Client: The site on this type III secretion system SseB-like protein from Promicromonospora offers a strand with backbone groups to hydrogen bond, nonpolar side chains to shield from water, and charges around the rim. How can a 73-residue minibinder suit all three?

The target sequence is: MTASSEIIPDHPLVDDAALLALAELLHGGIRPRRRTLWFVLLDGERRPLPVVVPVDLVPELPDPLGVDNLGRSWHQILRGEPGASVVLMLERPGPGDPSFEDRAWHAALRSAAAEQGLTVAAFFLATADGVAALAPEEAPAPDDARAADGAAPGPVTGVRPRWPRAVPTRRR

The starting binder is: MILFAVPLRTPAGRVRIEVSPFGPDILEITIDIRRRPGRRRPPGRVRVYYRPKAHARFPRRRLVRLIRALLEL

The predicted pose of the binder on its target:
Amino acid sequence: MTASSEIIPDHPLVDDAALLALAELLHGGIRPRRRTLWFVLLDGERRPLPVVVPVDLVPELPDPLGVDNLGRSWHQILRGEPGASVVLMLERPGPGDPSFEDRAWHAALRSAAAEQGLTVAAFFLATADGVAALAPEEAPAPDDARAADGAAPGPVTGVRPRWPRAVPTRRR
Amino acid sequence: MILFAVPLRTPAGRVRIEVSPFGPDILEITIDIRRRPGRRRPPGRVRVYYRPKAHARFPRRRLVRLIRALLEL
Repeated sequence: MTASSEIIPDHPLVDDAALLALAELLHGGIRPRRRTLWFVLLDGERRPLPVVVPVDLVPELPDPLGVDNLGRSWHQILRGEPGASVVLMLERPGPGDPSFEDRAWHAALRSAAAEQGLTVAAFFLATADGVAALAPEEAPAPDDARAADGAAPGPVTGVRPRWPRAVPTRRR
Repeated sequence: MILFAVPLRTPAGRVRIEVSPFGPDILEITIDIRRRPGRRRPPGRVRVYYRPKAHARFPRRRLVRLIRALLEL
């Protein structure tokens, strides 16, 4: 098998499709048997640093000290890299519907990155159902707040980006 | 195959670092931390996949800094 050299891309990951393709490559299409947090650091040109880091056997809920240490690690490694970012993937057993614990990890990791001035390029959830981006929350889009006051016509050409279907579709 | 392994003692406990090939141009660095009594659950194992030929973009001092930081998780 020749796929081993492909897990560390050497080209910029410029859009959501490229980020998802990386996450799917790291996941490998295998049903996860353990809880692993993967991270990949991107420089200011969206090019991965030549490292990929799975942290095996992370707890179900984020440990505040561990998450804080991880955020500081990212800062130390990326020192001197303006515009840097991180790609995150939480890989765990079970179904793909996001759990309370998944959302807690997502929120804690975004907070830790923000404290260090680091952008989270994407957060993926990898489960028995595959890989999907996890939206930060189920809160309504900010455009609803702006549009509600003026009833302005929506731009026909302005298509909002859509997250993959890991975010539950509301029926209401 | 393990190319080399280094045992360490750290505040997190006893640590073993192993370096192995992962394909033709990637190294797998495995960091196993044995739990210390009285500590909360540390991560059981951290792995680093590293491409050495990209040295100009990621010198050895950055790799060492990454590994040291991962020992504190």

Consultant: It begins by pairing its fourth strand with target residues Val52 to Asp56 and laying its helix against target Phe39, Val51 and Ile77. All the structures and shifts in binding we discuss come from computation, with none measured. Each design is made from and compared with the baseline, meaning the best so far.

Client: What happens with Tyr49Leu, Leu63Met and Leu70Lys in the binder?

Consultant: That design ranks far lower. In the baseline, strand residue Tyr49 lies against target Ile7 and Pro54, while in the helix Leu63 grazes target Val51 and Leu70 covers target Phe39 and Val53. The variant cannot be placed reliably, so its contacts are unknown. A charged lysine on a nonpolar patch is a plausible cause, but the changes are not separated.

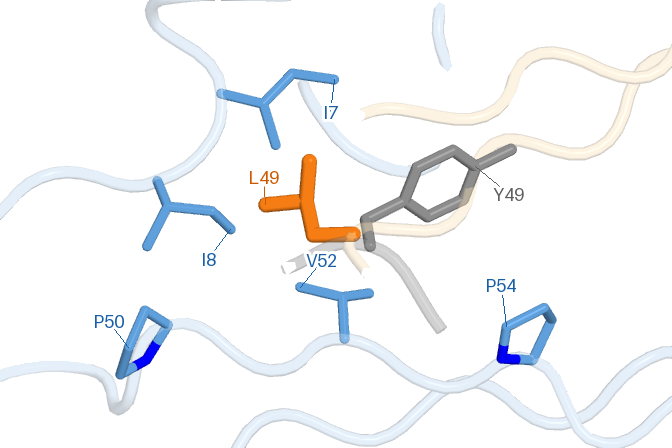
Tyr49Leu is shown with the old side chain gray, the new one orange, and target residues including Ile7, Val52 and Pro54 blue. These views use one predicted model apiece and draw its polar contacts as dashes; the text counts only contacts that most of the models share.

Client: And Gly23Ser?

Consultant: It ranks about the same. This loop glycine brushes target Ser4, and serine brushes target Ser5 instead, apparently finding no firm partner for its hydroxyl.

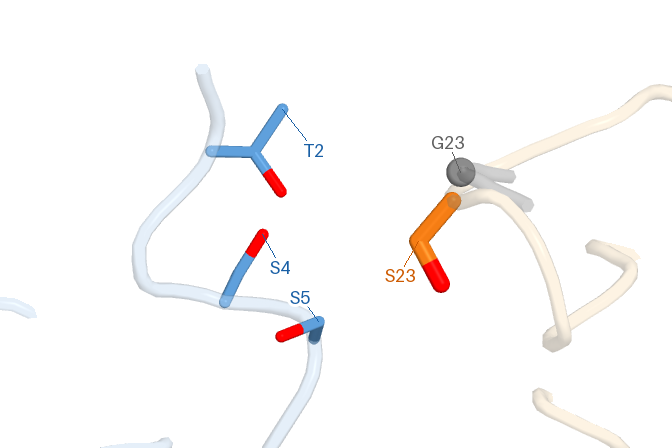
Gly23Ser is shown with target Thr2, Ser4 and Ser5.

Client: What about Arg47Tyr, Arg51Ile and Ala69Tyr?

Consultant: Together they rank far lower. Binder Arg47, on the pairing strand, normally forms a salt bridge with target Asp56. Loop residue Arg51 hydrogen bonds to the backbone of target Ser5 and Ile8, and helix residue Ala69 sits against target Ser73. Losing the arginines' polar bonds or crowding the helix could each hurt, but no dependable placement emerges to tell us which.

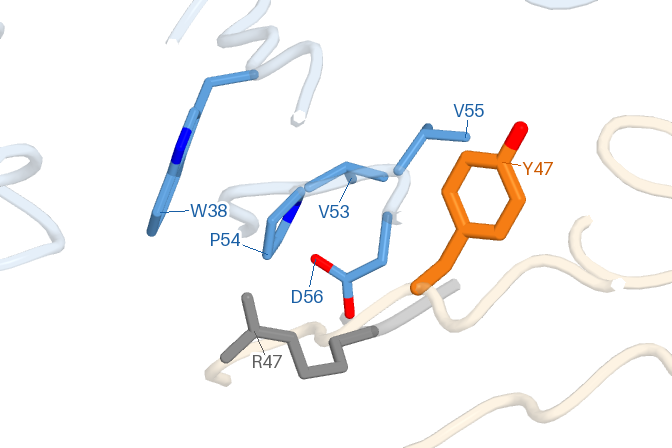
Arg47Tyr is shown with the variant laid onto the earlier design's pose, near target Trp38, Pro54 and Asp56.

Client: How does Gly44Leu fare?

Consultant: It ranks higher and becomes the baseline. At the start of the pairing strand, glycine only skims target Asp56 and Leu57, whereas leucine rests against target Val55. Binder Arg45 also settles against target Asp56, and binder Arg41 gains a salt bridge with target Asp63. Leucine probably helps by covering nonpolar surface and restraining a flexible stretch of backbone.

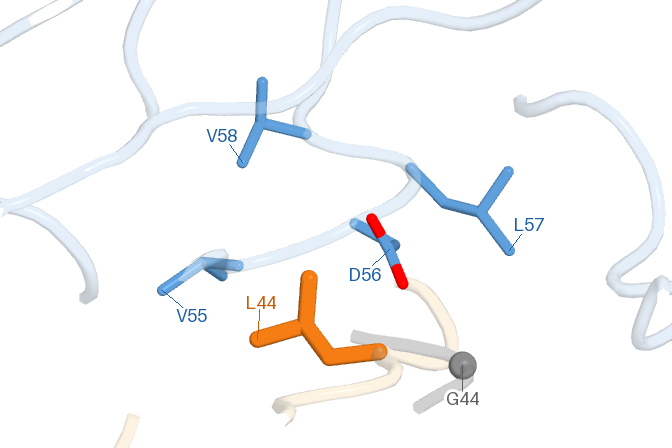
Gly44Leu is shown with target Val55, Asp56 and Leu57.

Client: Then Phe22Ile, Leu44Arg and Leu70His?

Consultant: The result ranks far lower. In the binder's second strand, Phe22 touches target Ser4 and Ile7, but isoleucine holds no lasting contact. Arg44 hardly reaches target Val55, and His70 only grazes the target patch around Phe39 and Val53. Binder Val48 and Tyr50 also lose their packing against target Val51. This suggests a general loosening of the nonpolar interface, with no single change to blame.

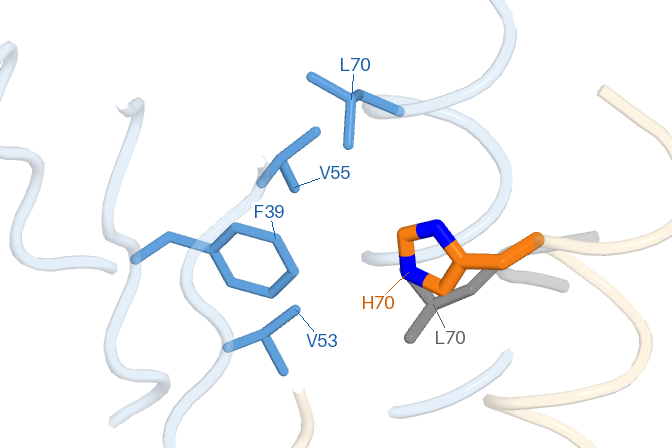
Leu70His is shown with target Phe39, Val53, Val55 and Leu70.

Client: What does Tyr50Trp do?

Consultant: The rank hardly moves. Either ring at this strand position lies against target Val51, so the larger one seems to add nothing useful.

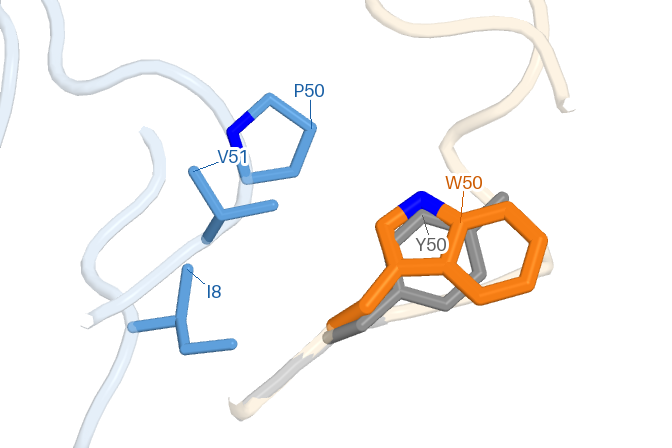
Tyr50Trp is shown with target Ile8, Pro50 and Val51.

Client: And Ala54Leu?

Consultant: It ranks about level, so alanine stays. This loop position already touches target Pro50, and leucine extends to target Asp10. Binder Ile26 also meets target Ile7, and binder Arg57 forms a salt bridge with target Asp10. The contacts do not explain why these additions bring no gain.

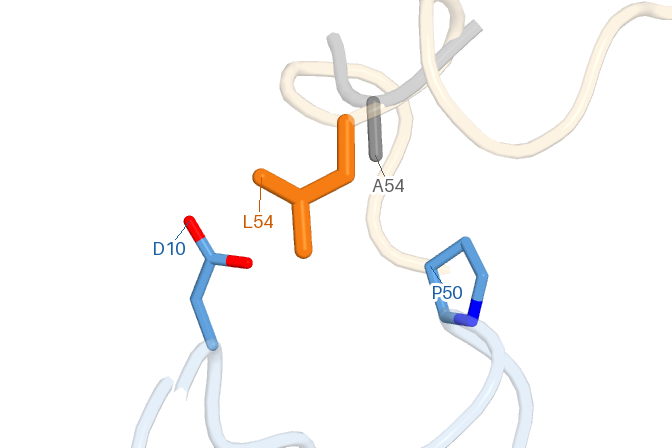
Ala54Leu is shown with target Asp10 and Pro50.

Client: What about reversing a charge with Arg65Glu?

Consultant: There is no real change in rank. On the binder helix, arginine only brushes target Gln76, and glutamate brushes target Gln76 and Ile77. Binder Arg62 loses its salt bridge with target Glu81, with no evident cost.

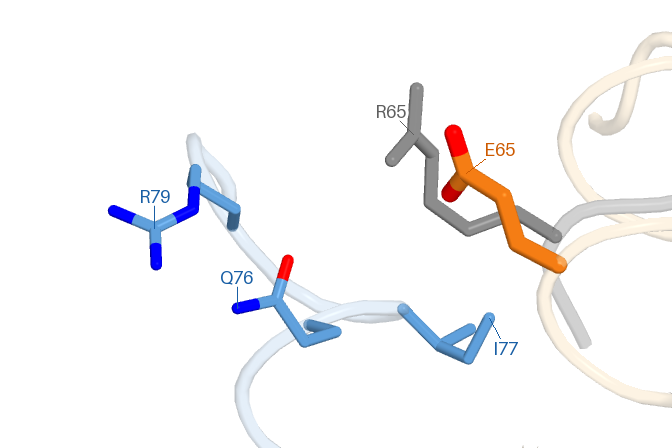
Arg65Glu is shown with target Gln76, Ile77 and Arg79.

Client: And Arg34Tyr in the binder?

Consultant: It ranks much the same. Neither side chain at this third-strand position keeps in contact with the target, which probably explains the indifference.

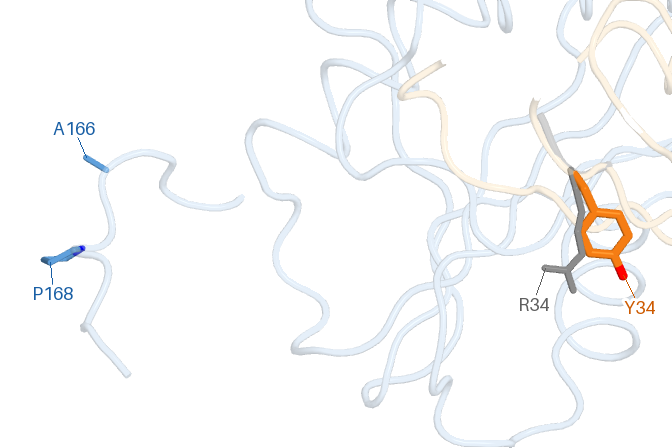
Arg34Tyr is shown with target Ala166 and Pro168.

Client: How does Gly23Ser do now that the baseline carries Leu44?

Consultant: Again the rank is essentially unchanged. The loop trades a faint touch on target Ser4 for one on Ser5, and glycine stays.

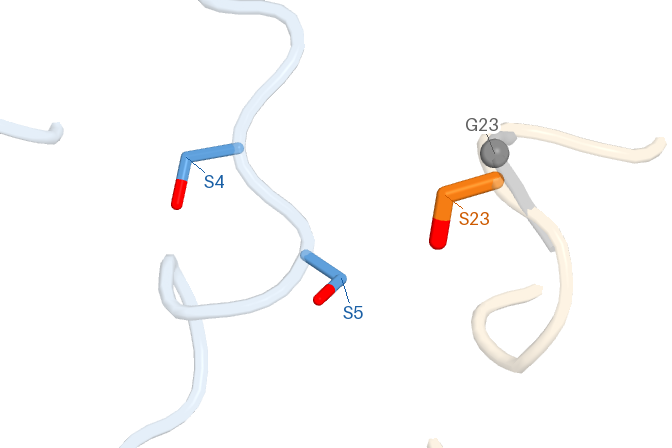
Gly23Ser is shown with target Ser4 and Ser5.

Client: What of Met1Glu, Pro42Met and Arg47Leu?

Consultant: That combination ranks lower. Binder loop positions 1 and 42 have no stable target contact before or after. Leu47 keeps the backbone hydrogen bond and packing with target Pro54, and removes a positive charge near target Arg34. However, the salt bridge to target Asp56 goes, as does binder Arg45's packing on that aspartate. The weaker hold on Asp56 is the likeliest cause, though it is not isolated.

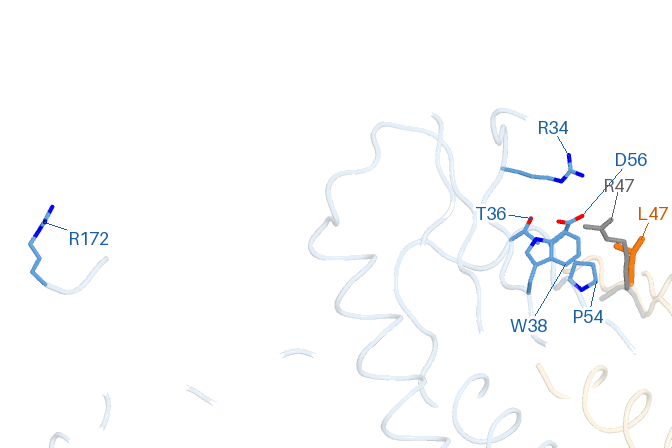
Arg47Leu is shown with target Arg34, Pro54 and Asp56.

Client: And Phe58Asp?

Consultant: It ranks lower. From the loop before the binder helix, phenylalanine nestles among target Leu49, Pro50, Val51 and Ile77, while aspartate makes no lasting contact. A carboxylate is costly to strip of water, so it probably cannot use this nonpolar patch. Neighboring binder Arg57 also leaves target Arg47 and Pro48 for a salt bridge with target Glu81, but the new contacts do not make up the loss.

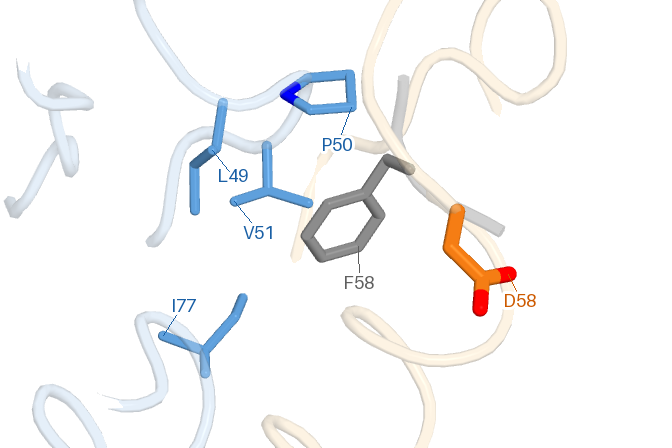
Phe58Asp is shown with target Leu49, Pro50, Val51 and Ile77.

Client: What about Ala54Leu, Ala69Leu and Glu72Asn together?

Consultant: This design ranks higher, and all three join Leu44 in the baseline. On the helix, Ala69 reaches only target Ser73, whereas leucine spans target Ser73, Gln76 and Ile77, though the backbone hydrogen bond to Ser73 goes. Asn72 keeps glutamate's backbone hydrogen bond to target Asn69. Leu54 again reaches target Asp10, and binder Leu70 slips off target Val53. Since Ala54Leu alone makes little difference, wider packing by Leu69 is an attractive explanation, but Asn72 or the combination may matter too.

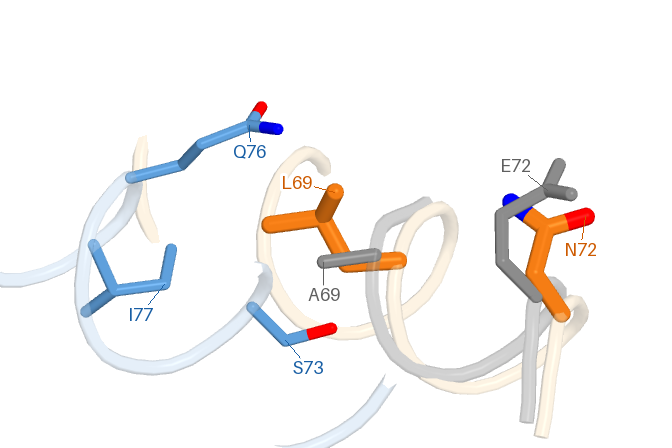
Ala69Leu and Glu72Asn are shown with target Ser73, Gln76 and Ile77.

Client: And Lys53Asp, His55Ala and Arg62Leu?

Consultant: They leave the rank about where it is. Binder loop positions 53 and 55 make no sustained target contact either way. In the helix, Arg62 bonds to target Glu81 and the backbone of target Ile77, while leucine simply leans on Ile77. The packing may offset the lost polar bonds, or those bonds may be worth little.

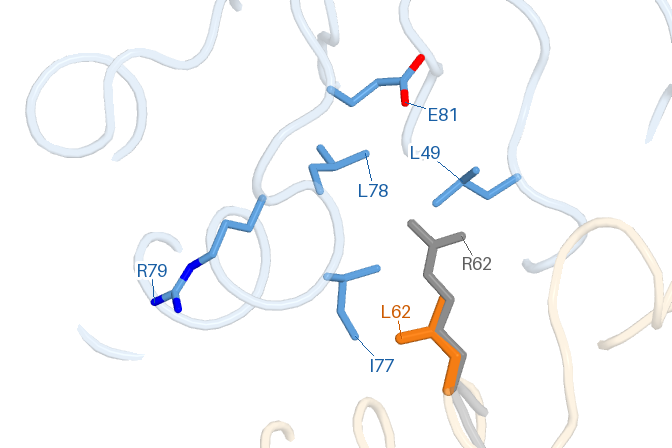
Arg62Leu is shown with target Ile77, Arg79 and Glu81.

Client: What does Arg65Glu do on this baseline?

Consultant: It ranks about the same here too. Both side chains rest on target Ile77. Glutamate adds a salt bridge with target Arg79, but binder Arg62 loses its own with target Glu81 and ends up near the positive Arg79. The charge effects may cancel.

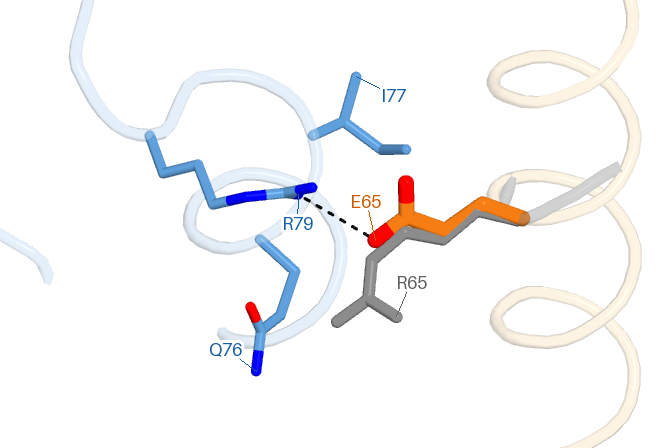
Arg65Glu is shown beside target Gln76, Ile77 and Arg79.

Client: How about Phe22Tyr?

Consultant: The two rank roughly level. In this baseline, phenylalanine touches target Met1, Thr2, Ala3 and Ile7, and tyrosine keeps only Ile7. Contacts with the very tip of the target chain may therefore count for little.

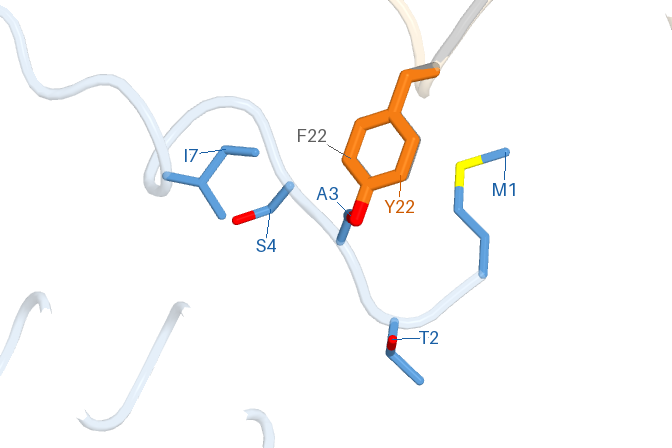
Phe22Tyr is shown with target Met1, Thr2, Ala3 and Ile7.

Client: And Phe58Leu?

Consultant: The rank stays about the same. Leucine keeps target Pro50 and Val51 but gives up target Leu49 and Ile77, while binder Tyr50 picks up Pro50. Set beside the aspartate result, this suggests that nonpolar character matters more here than an aromatic ring.

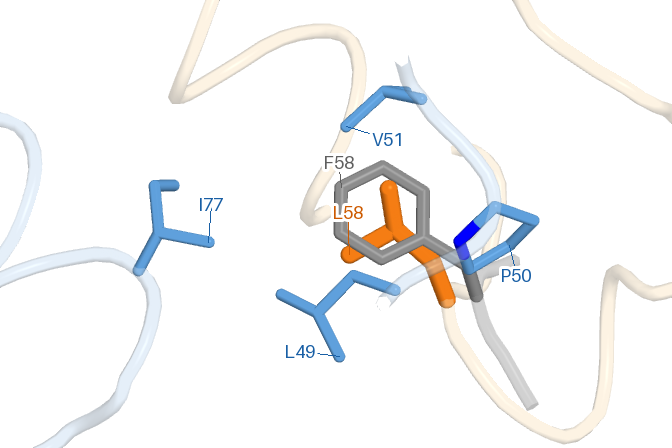
Phe58Leu is shown with target Leu49, Pro50, Val51 and Ile77.

Client: What about Tyr49Phe?

Consultant: It ranks alongside the baseline, so tyrosine stays. Phenylalanine preserves the backbone hydrogen bond with target Val52 and the packing on target Ile7 and Pro54. It exchanges target Met1 for contact with Trp38 and Val52, while binder Leu44 loses target Val55. The hydroxyl appears dispensable.

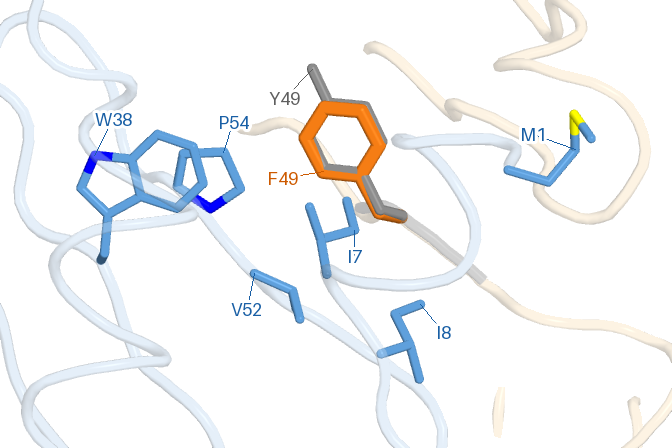
Tyr49Phe is shown with target Ile7, Trp38, Val52 and Pro54.

Client: Which design comes out best overall?

Consultant: The one carrying Gly44Leu, Ala54Leu, Ala69Leu and Glu72Asn. It ranks far higher than the start, and its interface is predicted with confidence.

Its sequence is: MILFAVPLRTPAGRVRIEVSPFGPDILEITIDIRRRPGRRRPPLRVRVYYRPKLHARFPRRRLVRLIRLLLNL

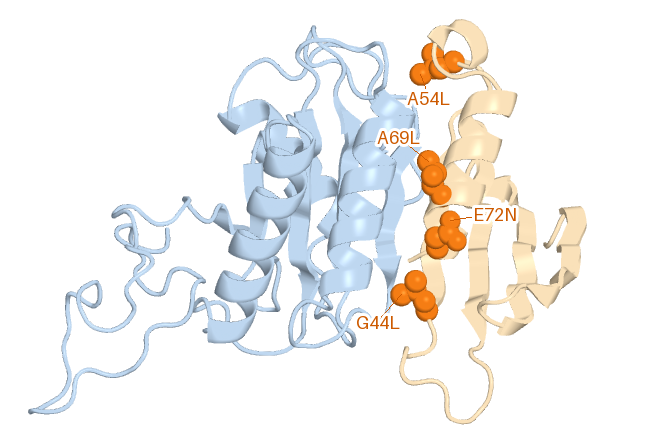
The whole final complex is shown with the target pale blue, the binder pale orange, and side chains that differ from the start as orange spheres.

Client: So what does this target want from a binder?

Consultant: The predictions favor a paired strand with nonpolar side chains around it. Binder residues 45, 47, 49 and 51 make backbone hydrogen bonds with target Asp56, Pro54, Val52 and Pro50. Leucine at binder position 44, beside target Val55, is the only change that raises the rank on its own. Position 47 appears to prefer arginine for its salt bridge with target Asp56, while 49 accepts tyrosine or phenylalanine, and 50 tyrosine or tryptophan.

Beyond the strand, they favor phenylalanine or leucine at binder position 58, over target Pro50 and Val51. With less certainty, because the changes come in groups, they favor leucine at 69 against target Ile77, leucine at 70 against target Phe39, and an aromatic ring at 22 near target Ile7.

They argue against aspartate at binder position 58, and probably against charged or polar replacements at 44 and 70 or removing the arginines at 47 and 51. Altering the charges at 62 and 65, on the rim, makes little difference to predicted binding.